# A helical minibinder on the surface of a BrnT toxin

The starting design was a helical minibinder of 69 residues, set against a BrnT family toxin from Leptospira.

Target sequence: MILWDEAKNNKLKRERGVSFETVEQMILDRKITDIIDTPSGNHPGQESFVIKIQDQYYYVPFKIVDRDIILITIIPTRKLRRRYEK

Starting binder sequence: QLFVELLVIVEELKGAKASGDPEAEERTRAEAREVAERFGLDFEELWRVIREEGYELLRRLAREARAAQ

Predicted starting complex, target first:
Amino acid sequence: MILWDEAKNNKLKRERGVSFETVEQMILDRKITDIIDTPSGNHPGQESFVIKIQDQYYYVPFKIVDRDIILITIIPTRKLRRRYEK
Amino acid sequence: QLFVELLVIVEELKGAKASGDPEAEERTRAEAREVAERFGLDFEELWRVIREEGYELLRRLAREARAAQ
């Protein structure tokens, strides 16, 4: 399954206008842009989805626990746009 | 959903190889067999691609899905 912390989800909706439900649907529809190593460097071996929502790029760190995908957060990024656009 | 199942398998295989635990790798192989059976895929071909490509398989599938849109 794809799971997340609902309190975090509510904060993301309130503060950033994005939600884990949108990310889940994009994963299921295979609309993700990429899978990369999480950029922060504080999480060796962790991966992030790269997604585009309303002309804005985000990376979404995740982990696997007992065959479930756990979405951690949704972080906006402007620097990755050049990688995926001409 | 096949994409999600493959993502879990790829990450589990990465962990099994990092640990050097042959039982963990064999459990991951068994999971790949179950997924192949559930989705009507050739297991030997699927397992070969998982082992050889890892996360690149998932990136390729996502690129192909976007190109089909």

The binder's helix 1 laid F3, L7 and V8 on a largely hydrophobic surface that included target I27, I32, F49, F62, I64 and I69. Helix 4 ran alongside target R30, I32 and I35, while helix 2 met the loop bearing target R67.

All structures and binding changes described here were computed by a model, not measured. Each trial made one substitution in the incumbent, the best design up to that point, and was judged against it.

## Helix 1 and the target's R67 loop

Introduced into the starting binder, E5R was predicted to be a neutral change for binding. Binder E5 had formed a salt bridge with target R67, whereas the arginine found no lasting partner. That ion pair probably contributed little, as is common for charges exposed to water. The starting design remained the incumbent.

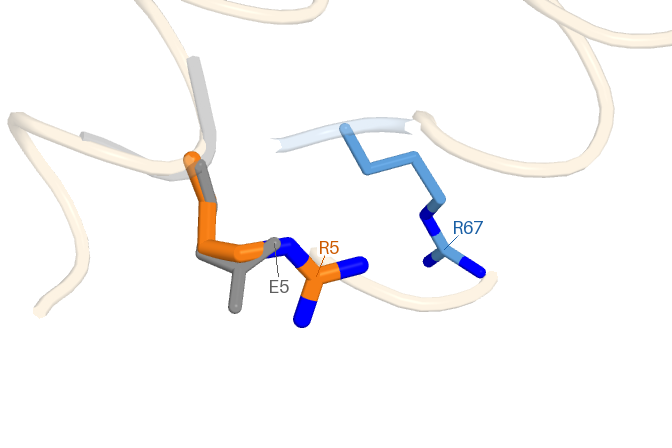
E5R is shown near target R67, with the old side chain in gray, the new one in orange and the target residue in blue. The close-ups each come from a single predicted structure, whose polar contacts are dashed; the text counts only contacts that most of the models share.

## Around target I32

A62L lowered the binder's predicted affinity. The alanine, in helix 4, had rested against target I32, but the leucine met target F62 in a different binding arrangement. The larger side chain may not have fitted where the helix originally lay, and it was not kept.

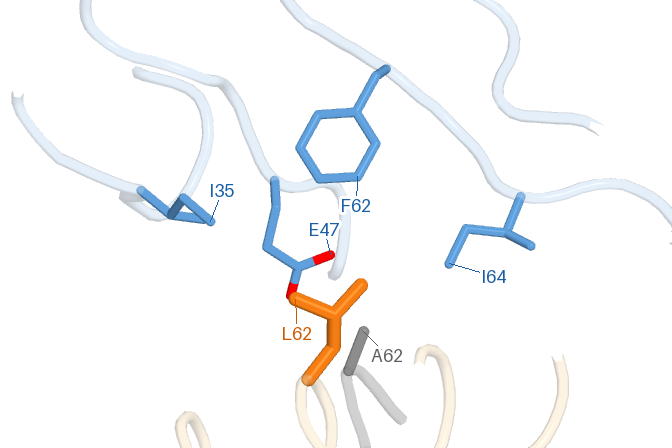
A62L is shown with target I35, E47, F62 and I64, the old binder laid onto the new pose.

F3E rendered the binder far less potent in the model. The phenylalanine in helix 1 had nestled among target I27, R30 and I32, and with glutamate the binder could no longer be placed reliably. A carboxylate is costly to strip of water and was probably a poor replacement for a ring beside two isoleucines. F3 stayed.

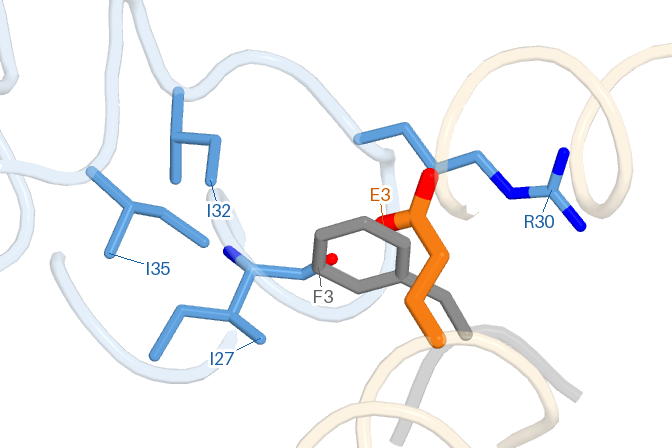
F3E is shown with target I27, R30, I32 and I35, the variant laid onto the earlier pose.

Introduced into helix 4, R66Q was a predicted improvement for binding. The arginine had hydrogen-bonded to the backbone of target I32. Glutamine kept that bond, added another to the backbone of target R30 and lay against target K31. Its neutral amide can both donate and accept hydrogen bonds, which plausibly suited an accessible backbone flanked by positive side chains. The R66Q variant became the incumbent.

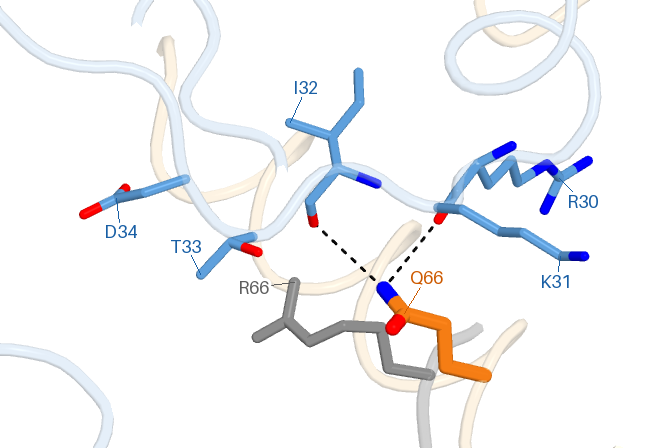
R66Q is shown beside target R30, K31, I32, T33 and D34.

## Helix 4 along the target's strand and loop

Y55E sharply lowered the computed affinity. Binder Y55 had covered target I35 and E47, whereas glutamate brought a second negative charge close to E47. Binder L58 also lost touch with target I35, and binder K14 lost a salt bridge to target D37 and its packing against E47. Repulsion and the missing ring probably both mattered, and the substitution was discarded.

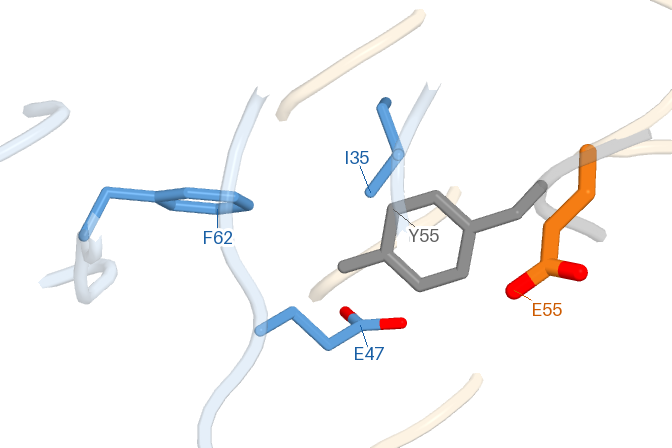
Y55E is shown with target I35, E47 and F62.

A62Q left the binder far less potent by prediction. In the incumbent, A62 only grazed target R30 and I32, and the glutamine variant had no dependable placement. Since both a nonpolar and a polar replacement had fared worse, the alanine's value seemed to lie in its small size. It was retained.

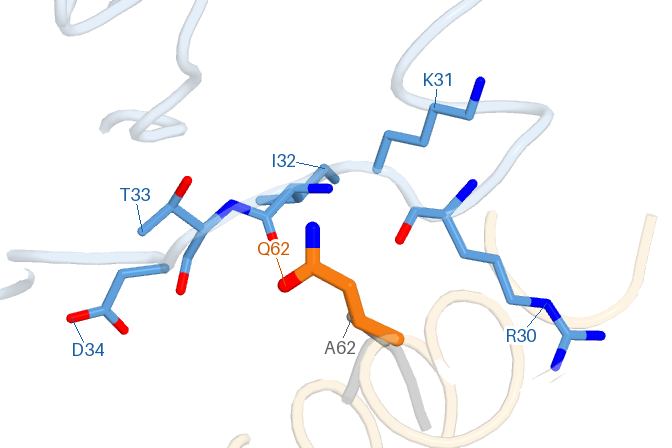
A62Q is shown with target R30 through D34, the variant laid onto the earlier pose.

R59Y was a large setback for modelled binding. The binder's arginine had paired with target D34 and hydrogen-bonded to the backbone of target I35. With tyrosine the binder sat differently, the ring touching target I35, E47, F62 and I64 and making a hydrogen bond to E47. These contacts apparently did not make up for the original arrangement, so R59 stayed.

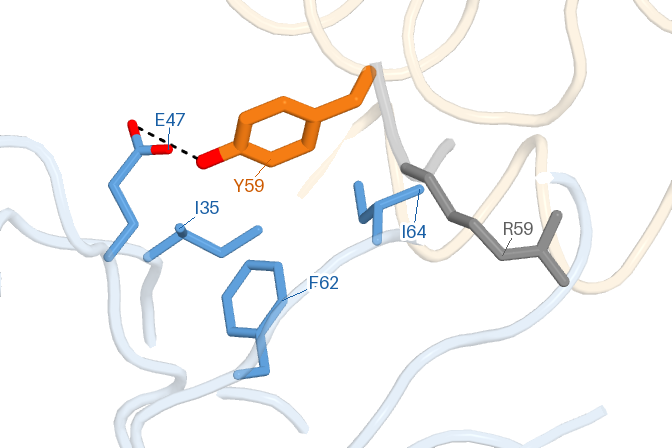
R59Y is shown with target I35, E47, F62 and I64, the old binder laid onto the new pose.

## The surface beside target R67

V8E greatly reduced the expected affinity. The valine in helix 1 had fitted against target I64, R67 and I69, and the model found no convincing placement for the variant. Although target R67 offered an opposite charge, burying glutamate beside the isoleucines probably cost more than an ion pair could repay. The substitution was dropped.

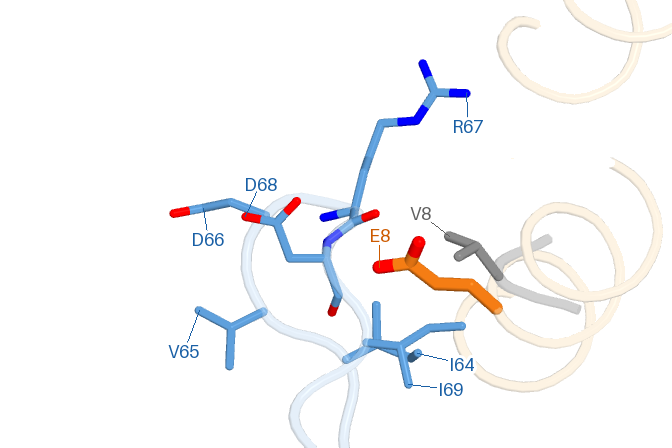
V8E is shown with target I64 through I69, the variant laid onto the earlier pose.

E31F rendered the binder far more potent in the prediction. In the incumbent, this helix 2 glutamate leaned on target R67, and phenylalanine did likewise. Around it, target R67 exchanged its salt bridge with binder E5 for one with binder E12 and was no longer close to the positive binder R38. An aromatic face can pair well with arginine, so the gain may have come from the ring, the rearranged charges or both. E31F+R66Q became the incumbent.

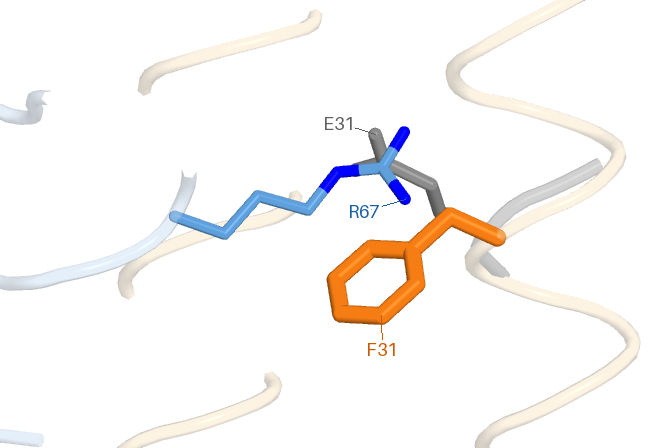
E31F is shown beside target R67.

## Helix 1 at target I27 and I32

Introduced into this incumbent, F3L was a severe setback for predicted binding. Leucine held none of the ring's contacts with target I27, R30 and I32 steadily. Binder V8 also parted from target I69, and binder Q66 lost its hold on target K31 and the R30 backbone. Taken with F3E, this suggested that the site needed the reach and shape of phenylalanine as well as its hydrophobicity. F3 was kept.

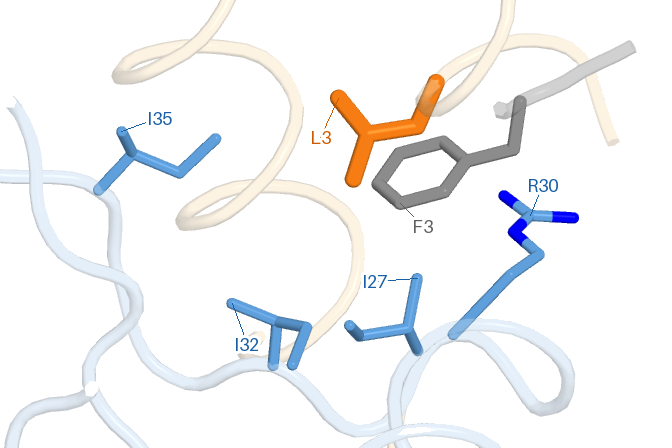
F3L is shown with target I27, R30, I32 and I35.

## A binder loop

L41M kept the computed affinity about where it was. Neither leucine nor methionine made a persistent target contact from this loop, so the exchange of similar nonpolar side chains had no obvious way to affect the interface. The incumbent was unchanged.

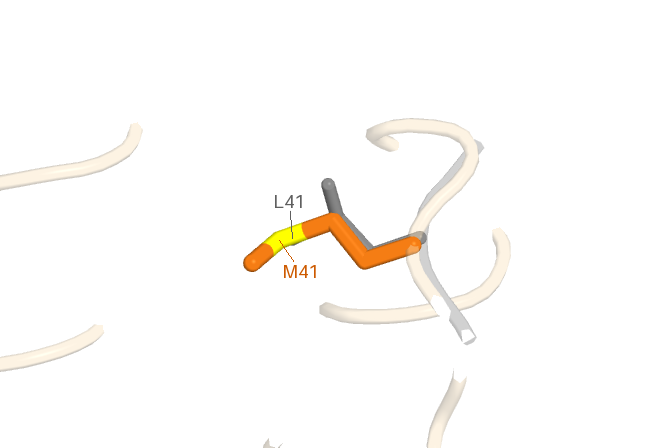
L41M is shown with no target residue close enough to be drawn.

## Helix 4 beside target R30 and D34

A65F made the binder far less potent in the model. The alanine had sat against target R30, and phenylalanine touched both R30 and target D29. The contacts alone did not explain the loss, though a bulky ring may have been hard to accommodate so near the target's loop. A65 stayed.

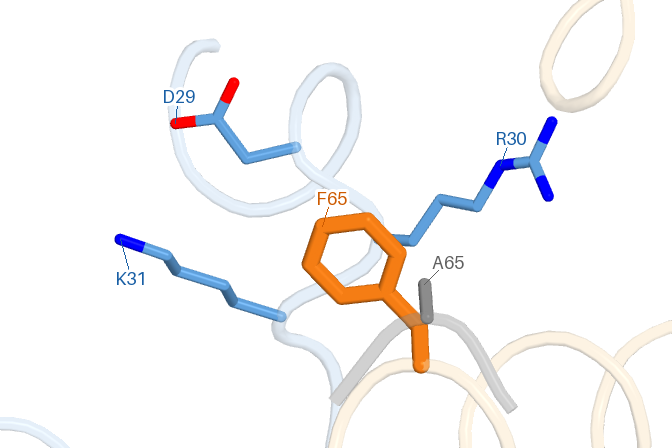
A65F is shown with target D29, R30 and K31.

L61Y was a major setback for computed binding. The leucine had only brushed target R30, while tyrosine pressed against it and formed a hydrogen bond. Binder E11 also gained contact with target F62, and binder Y55 a hydrogen bond to target E47. These added contacts gave no clear reason for the decline, and the substitution was rejected.

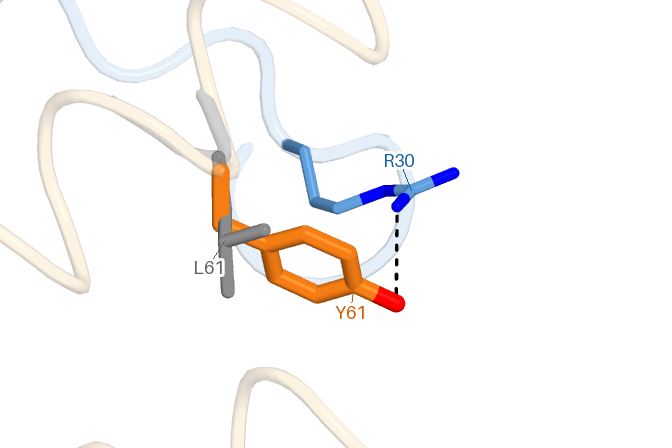
L61Y is shown beside target R30.

R59Y, now tried on E31F+R66Q, lowered the predicted affinity, though less steeply than before. Tyrosine kept the bond to the target I35 backbone and replaced the salt bridge to target D34 with packing and a hydrogen bond. In helix 1, binder F3, L7 and V8 lost contact with target I27, F62 and I64, respectively. Both tyrosine trials suggested that arginine's pairing with target D34 helped to seat the whole binder, and R59 was retained.

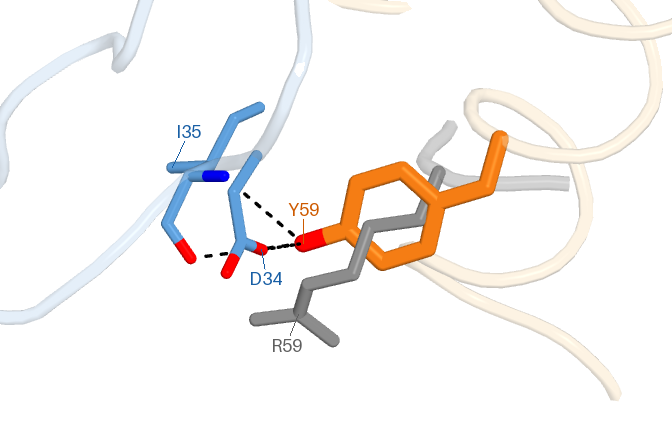
R59Y is shown with target D34 and I35.

## The binder's N-terminus

Q1N rendered the binder more potent by prediction. Glutamine and asparagine both lay against target L28 and hydrogen-bonded to its backbone, so the contacts did not account for the gain. A shorter side chain may have given up less freedom in making the same interactions. The substitution was carried forward into the incumbent.

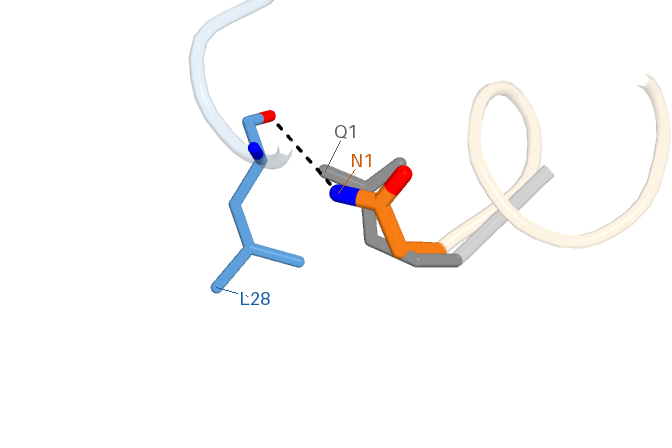
Q1N is shown beside target L28.

## Around target E47

Introduced into helix 4, Y55H was a neutral change for modelled binding. Tyrosine had lain against target I35 and E47, whereas histidine touched I35 and hydrogen-bonded to E47. Binder E11 gained contact with target F62 as binder L7 lost it, and binder V8 parted from target I64. Set beside Y55E, the result suggested that a ring without negative charge was what suited this position. The incumbent kept Y55.

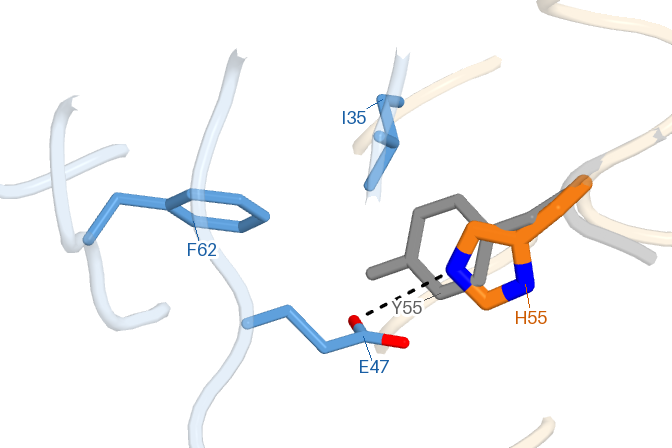
Y55H is shown with target I35, E47 and F62.

K14L left the expected affinity essentially unchanged. The lysine in helix 1 had formed a salt bridge with target E47 and a hydrogen bond to the backbone of target G45, while leucine had no stable partner. Those polar contacts may have been worth little more than the interactions with water they replaced. The substitution was not adopted.

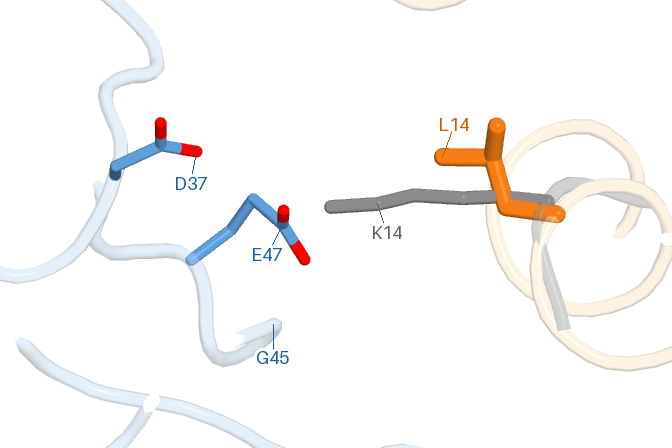
K14L is shown with target D37, G45 and E47.

## The interface as a whole

The best design was Q1N+E31F+R66Q. It was predicted to bind far better than the starting design, and its interface was modelled with confidence.

Final binder sequence: NLFVELLVIVEELKGAKASGDPEAEERTRAFAREVAERFGLDFEELWRVIREEGYELLRRLAREAQAAQ

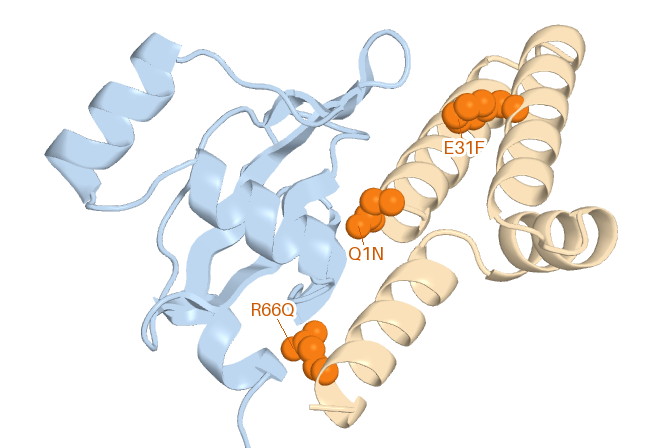
The final complex is shown with the target in pale blue, the binder in pale orange and the side chains of Q1N+E31F+R66Q as orange spheres.

The predictions favored a binder that covered the target's hydrophobic surface with phenylalanine at position 3 and valine at 8, and offered target R67 an aromatic ring from position 31. Along helix 4 they favored tyrosine or histidine at 55, arginine at 59 opposite target D34, small residues at 62 and 65, and glutamine at 66 for the backbone of the target's loop. Asparagine was preferred to glutamine at position 1. Binder L7 and L58 also made hydrophobic contacts but were never varied, while positions 5, 14 and 41 each tolerated the one substitution tried.

The changes to avoid, by the same predictions, were glutamate at binder positions 3, 8 or 55, leucine in place of the ring at 3, tyrosine at 59 or 61, and added bulk at 62 or 65, where helix 4 ran beside the target's loop.